Minibinder edits against the bacterial ribonuclease VapC

Target, VapC: MTVTRLVDTNILVYRFDPRDPFKQHVAERILEKGLNAGDLVLPHQAIIEFVAAITRPRPDLGGQPLLSYADALQEAENLLDLFSVRYPDESILRTAMRGMAAYRLSWFDAHLWAYAEMSGAGEILSEDFEHGRRYGTVRVVDPFLVAANSVHELPPLYADTTGV

Starting binder, 66 residues: MPEPTPAEQRRFLFRGILELIEARRPGVTDPEEIAEAALEAFEEFLEAKKRGEYATYAEWLRAQLA

The two are predicted to dock like this:
């Protein structure tokens, strides 16, 4: 049986971030495999956050965004069309408030958890949560940590580029 | 007039939310602020739905953008 996995905003952004080729590659693989397997859920709010994050002027890129607004909107529409998207509803809002109270989750973490819980996801894919921690039936998985622990499966040349 | 496909409805909702946020918070670029504004709009819809003013979020959103 496949485990449904909830994807956070940062994974969507990393696909277009040439500043971290390792995370870019991992994020690309997650979405490609997830599209084929049909086991990913994207929170609607994560796609909204993606458009803002990807188009934000970046000081370390000379004020340039990672994508133009037009390209970001096209990608957001592709995500809406290709993946299972969970929309907000009253149960998600109530669940997030309970997560903040019961687990002392931040506002963002509580909403991400609430989307996962209400979608029946077994995993949240995020680097911003504590890896391996459980909230009810939902386990946090840092996919970049998991991929790093599997680095012996990567070609040596690829490992060299991530080392420098 | 043909009914919109589910994909067309999803795109309308997404673009409409972005348009509403820009109208309410012009020039804001912080993704956290934008996500908060999107959820605040949804909460406003839920209150209006409880008052019987609107049945769906898309209906409410159209009224806000008119």
């Amino acid at each position: 049986m496949t485990v449904t996995r909830l994807v956070d905003t940062n994974i969507l952004v990393y696909r277009f971030d040439p500043r971290d080729p390792f995370k870019q590659h991992v994020a690309e693989r997650i979405l490609e495999k997830g599209l084929n397997a049909g086991d990913l859920v994207l929170p609607h709010q994560a796609i909204i956050e993606f458009v803002a994050a990807i188009t934000r002027p970046r000081p370390d890129l000379g004020g340039q965004p990672l994508l133009s607004y037009a390209d970001a909107l096209q990608e957001a529409e592709n995500l809406l069309d290709l993946f299972s998207v969970r929309y907000p509803d009253e149960s998600i809002l109530r669940t997030a408030m309970r997560g903040m109270a019961a687990y002392r989750l931040s506002w963002f973490d509580a909403h991400l958890w609430a989307y996962a819980e209400m979608s029946g996801a077994g995993e949240i894919l995020s680097e911003d949560f504590e890896h391996g921690r459980r909230y009810g039936t939902v386990r946090v998985v840092d996919p970049f940590l998991v991929a790093a622990n599997s680095v012996h499966e990567l070609p040596p040349l690829y490992a060299d580029t991530t080392g420098v | 007039m043909p009914e919109p496909t589910p994909a067309e409805q999803r795109r309308f909702l997404f673009r409409g939310i972005l348009e509403l946020i820009e109208a309410r918070r012009p020039g804001v670029t912080d993704p956290e602020e934008i996500a908060e504004a999107a959820l605040e709009a949804f909460e406003e819809f839920l209150e209006a739905k409880k008052r019987g003013e609107y049945a769906t979020y898309a209906e409410w959103l159209r009224a806000q953008l008119a």

The site was mostly helical. The binder's first helix laid Phe14 on a hydrophobic patch of VapC (Ile47, Ile48, Val51, Ala76, Leu80) and paired arginines with the target's Glu77 and Asp81. Its second helix ran from the target's Ala52 and Arg56, past Trp107, Phe108 and His111, to Pro88, Glu90 and Leu93. All structures and changes in binding were predicted by computer, not measured at the bench.

The first mutant, Ala35Ile with Leu39Asn and Leu46Ser, greatly reduced predicted binding. The original second-helix residues had touched the target's Glu49, its Trp107 and His111, and its Glu90, respectively. The mutant could not be placed reliably, and no single edit could be blamed.

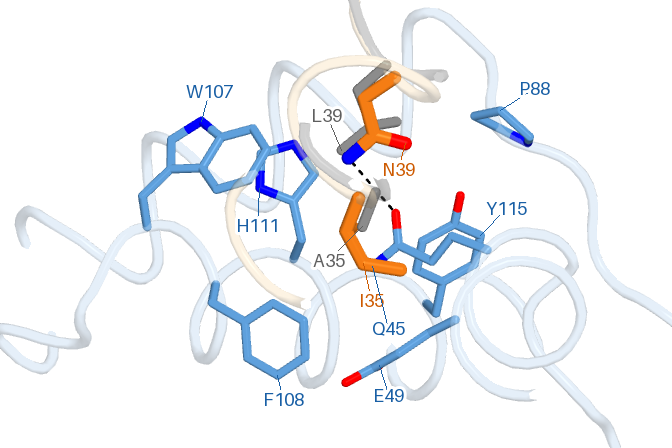
Leu39Asn and Ala35Ile near VapC's Glu49, Trp107 and His111, with old side chains gray, new ones orange and target residues blue. Here and below, any dashes link polar atoms that lie close in one sampled model; the discussion ignores those that don't recur across predictions.

Glu32Tyr weakened the modelled interaction. Both side chains lay against the target's Phe108 from the second helix, and binder Ala35 now reached that ring too, so the contacts did not explain the loss.

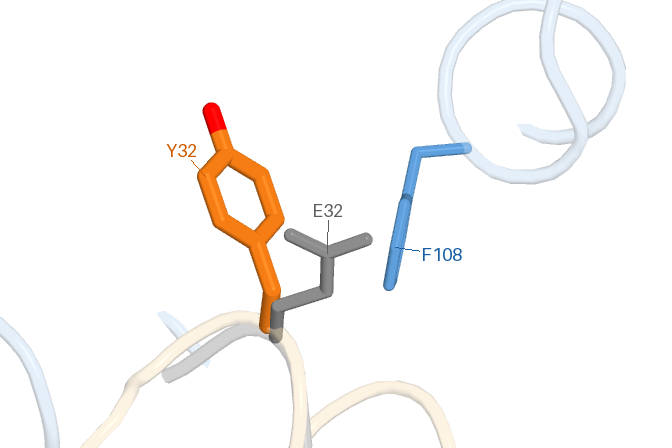
Glu32Tyr beside the target's Phe108.

Arg10Phe, Leu18Lys and Leu39Asn together were expected to reduce affinity sharply. No dependable complex emerged. In the first helix, Arg10 had formed a salt bridge with the target's Asp81 and a hydrogen bond to its Leu80 backbone, neither possible for a phenyl ring. Lys18 also put a charge beside the hydrophobic patch, and any of the edits may have contributed.

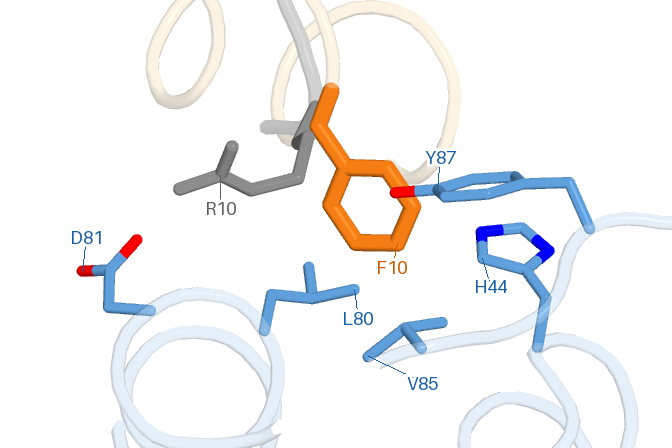
Arg10Phe, laid onto the earlier design's pose, near the target's Leu80, Asp81 and Tyr87.

With Pro31Phe, predicted binding fell steeply. The proline, early in the second helix, had rested on the target's Ala52, Ala53 and Arg56. The mutant's position was uncertain, perhaps because a large ring did not fit so close to the target helix.

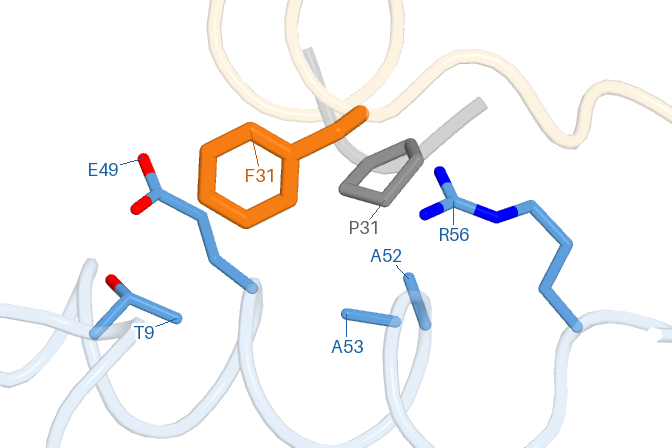
Pro31Phe near the target's Ala52, Ala53 and Arg56.

Combining Phe14Tyr, Pro31Asp and Glu32Val made the modelled interaction much weaker. There was no trustworthy structure to inspect. A hydroxyl in the hydrophobic patch and a carboxylate near the target's Glu49 were both plausible costs, but could not be separated from the change beside its Phe108.

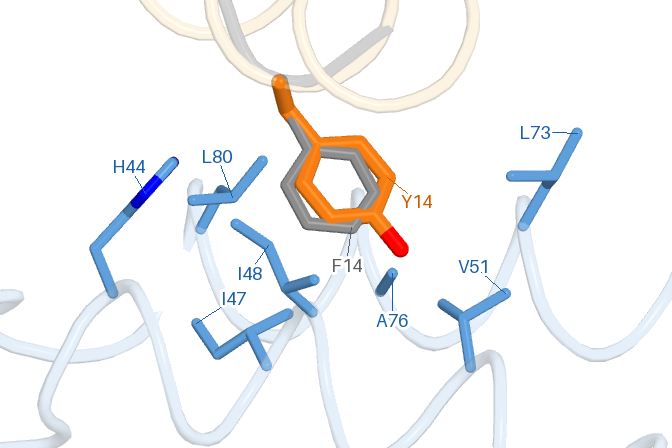
Phe14Tyr, laid onto the earlier design's pose, among the target's Ile47, Ile48, Val51, Ala76 and Leu80.

Ala35Leu improved predicted binding. Alanine had touched the target's Glu49, whereas leucine reached its Gln45 and Phe108, probably filling space that a methyl group left empty. This mutant replaced the starting binder as the best design so far.

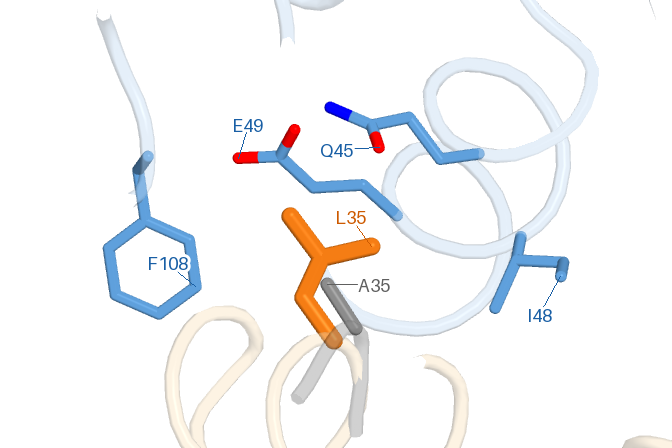
Ala35Leu with the target's Gln45, Glu49 and Phe108.

On that background, Phe42Leu, Leu46Phe and Lys50Ala were expected to reduce affinity greatly. Along the second helix, position 42 kept the target's Pro88 but traded Asp89 for Leu93, while Phe46 spread from the target's Glu90 onto Asp89 and Leu93. Ala50 lost the lysine's salt bridge to Glu90. The new packing apparently did not make up for what was removed.

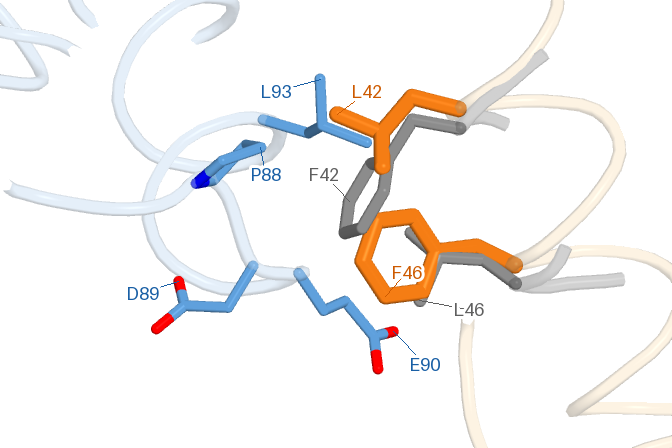
Phe42Leu and Leu46Phe against the target's Pro88, Asp89, Glu90 and Leu93.

The modelled interaction became far weaker with Ile17Met. This first-helix position still met the target's Ile48, although binder Phe42 lost touch with the target's Asp89. Such modest shifts hardly explained the drop, but the stiffer, branched isoleucine may have seated the helix better.

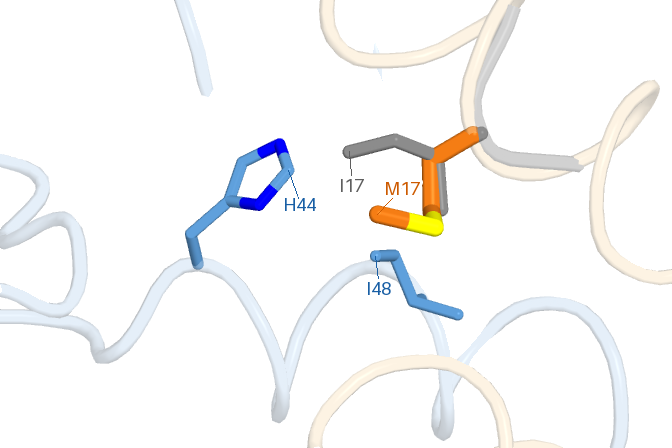
Ile17Met beside the target's His44 and Ile48.

A mutant carrying Glu36Leu, Glu43Phe and Lys50Glu showed much reduced predicted binding and had no well-defined placement. Glu36 had lain against the target's Trp107, and Glu43 had only grazed its Leu93. Reversing the charge at position 50 could have turned attraction to the target's Glu90 into repulsion, though that edit was not tested alone.

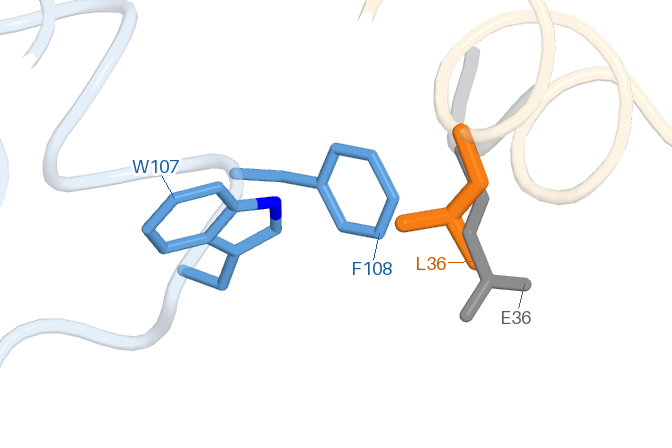
Glu36Leu next to the target's Trp107 and Phe108.

Arg11Lys reduced predicted binding. Lysine kept the first helix's packing against the target's Glu77 but lost the salt bridge to its Asp81, suggesting that arginine's reach and broad charged tip mattered beyond charge alone.

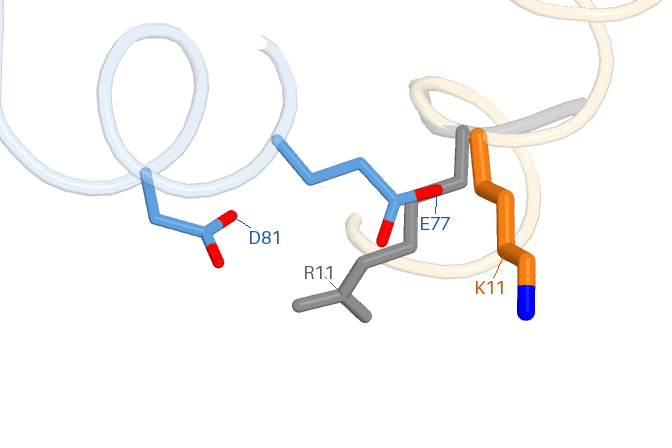
Arg11Lys with the target's Glu77 and Asp81.

Arg15Gln, Asp30Asn and Phe42Gln weakened the modelled interaction severely, leaving the binder's position unresolved. Neutral amides replaced Arg15 and the loop residue Asp30, which had formed salt bridges with the target's Glu77 and Arg56, respectively. The ring that had covered the target's Pro88 and Asp89 was also gone. Each loss may have played a part.

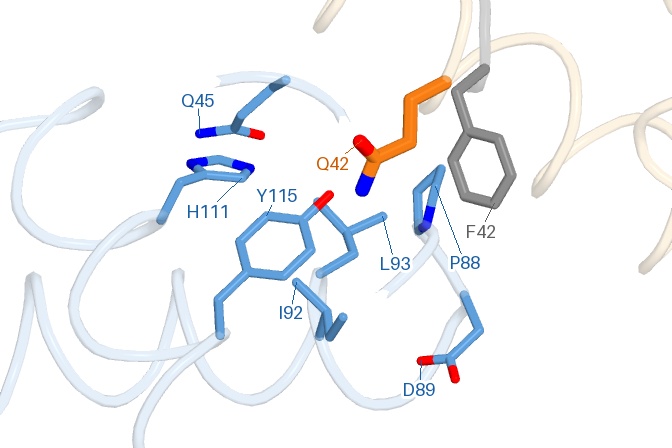
Phe42Gln near the target's Pro88, Asp89 and Leu93.

Phe14Leu, Ala38Ser and Glu43Leu were together expected to enhance affinity. Leu14 kept only the Ala76 and Leu80 side of the target's patch, while binder Leu18 took up its Ile48 and Val51. Position 38 exchanged packing against the target's Ile48 for a hydrogen bond to its Gln45, and position 43 still only brushed its Leu93. Binder Pro31 left the target's Ala52, Ala53 and Arg56, and binder Thr29 met that arginine instead. The credit could not be divided, and all three edits joined Leu35 in the best design so far.

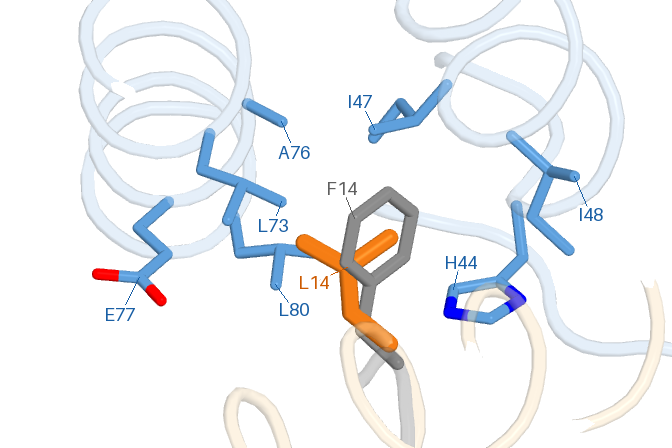
Phe14Leu among the target's Ile47, Ile48, Ala76 and Leu80.

Leu39Asp made the modelled interaction stronger. Where leucine had simply leaned on the target's Trp107 and His111, aspartate formed hydrogen bonds with them, and binder Leu43 settled against the target's Leu93. Both rings can donate a hydrogen bond from nitrogen, which probably suited the carboxylate. The edit was carried forward.

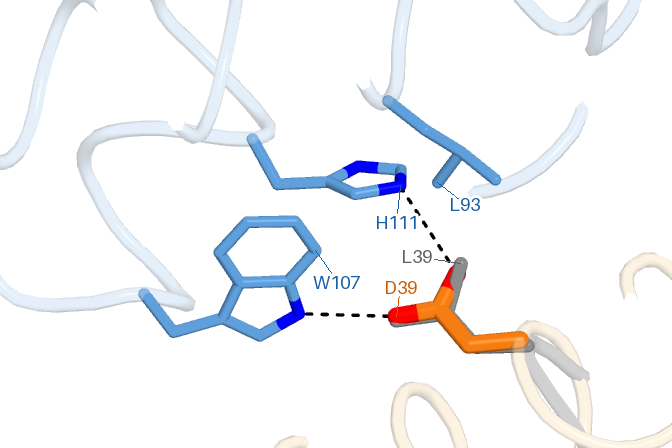
Leu39Asp with the target's Leu93, Trp107 and His111.

Predicted binding was reduced by Leu14Val. Valine kept the target's Leu80 but exchanged Ala76 for Ile47 and Ile48. Among other shifts, binder Arg10 lost its salt bridge to the target's Asp81, and Thr29 left the target's Arg56. The shorter side chain may have made the first helix sit differently.

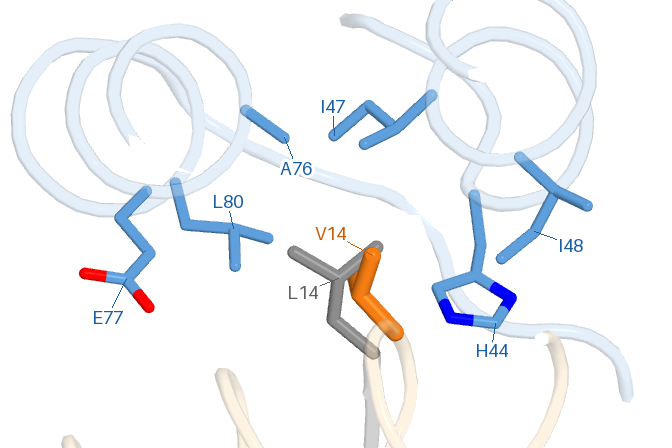
Leu14Val among the target's Ile47, Ile48, Ala76 and Leu80.

Ile34Val left predicted binding essentially unchanged and was not kept. This second-helix position stayed on the target's Glu49 and swapped its Ala52 for Ile48, so either branched side chain seemed adequate.

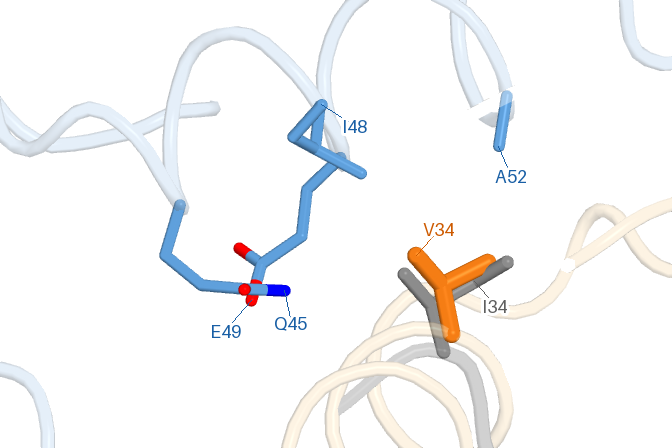
Ile34Val near the target's Ile48, Glu49 and Ala52.

With Leu18Phe, the modelled interaction was about as strong as before. The ring covered the target's Ile48 and Val51 just as leucine had, while binder Pro31 displaced Thr29 on the target's Arg56. The patch appeared to tolerate extra bulk without rewarding it, and leucine stayed.

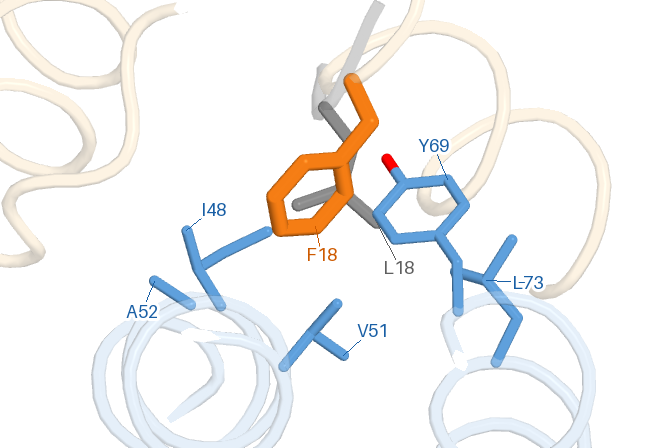
Leu18Phe beside the target's Ile48, Val51, Tyr69 and Leu73.

Leu18Arg was expected to reduce affinity drastically. Arginine lost the target's Ile48 and Val51, found no lasting partner, and the binder docked differently. The likely cause was the cost of burying a charge against nonpolar side chains.

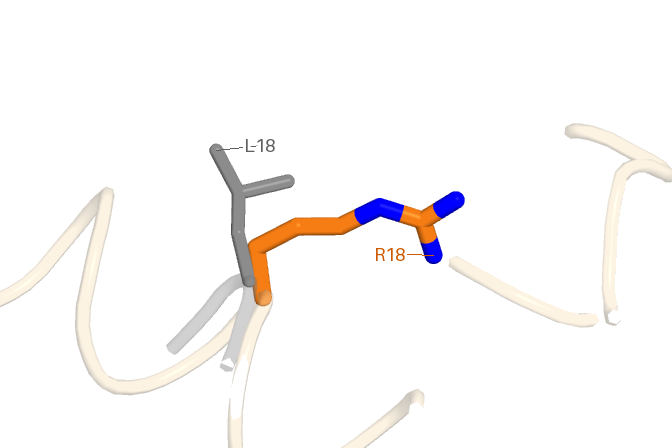
Leu18Arg, with the earlier binder laid onto the mutant's pose.

Leu46Tyr lowered predicted binding. Tyrosine kept leucine's packing against the target's Glu90 and added a hydrogen bond to it, while binder Ile34 lost the target's Glu49. These contacts gave no clear reason for the decline.

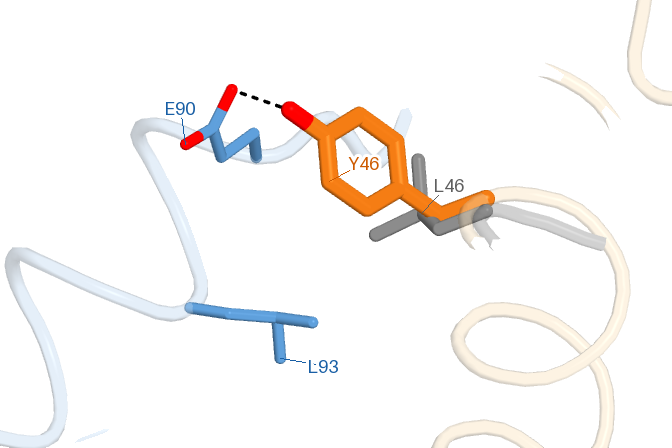
Leu46Tyr with the target's Glu90 and Leu93.

The best design overall carried Phe14Leu, Ala35Leu, Ala38Ser, Leu39Asp and Glu43Leu. Its interface was modelled with confidence, and its predicted binding was far better than the starting binder's.

Final binder: MPEPTPAEQRRFLLRGILELIEARRPGVTDPEEILEASDEAFLEFLEAKKRGEYATYAEWLRAQLA

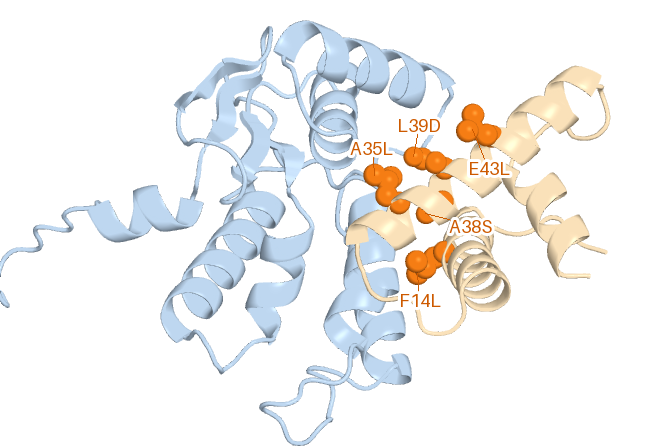
The whole final complex, with VapC pale blue, the binder pale orange and side chains that differ from the start as orange spheres.

In the binder's first helix, the predictions favored nonpolar side chains over the target's Ile48, Val51, Ala76 and Leu80: leucine at 14, isoleucine at 17, and leucine or phenylalanine at 18. Arginines at 10, 11 and 15 faced the target's acidic Glu77 and Asp81. In the second helix, they favored Leu35 against the target's Gln45 and Phe108, and Asp39 accepting hydrogen bonds from its Trp107 and His111, each supported by a single edit. Ser38, bonded to the target's Gln45, and Leu43, on its Leu93, were supported only as a set with Leu14. Binder Phe42 stayed on the target's Pro88 loop, and position 34 took isoleucine or valine.

The predictions disfavored a positive charge at binder position 18, a large ring at 31 and methionine at 17 most strongly, followed by valine at 14, lysine at 11 and tyrosine at 32 or 46.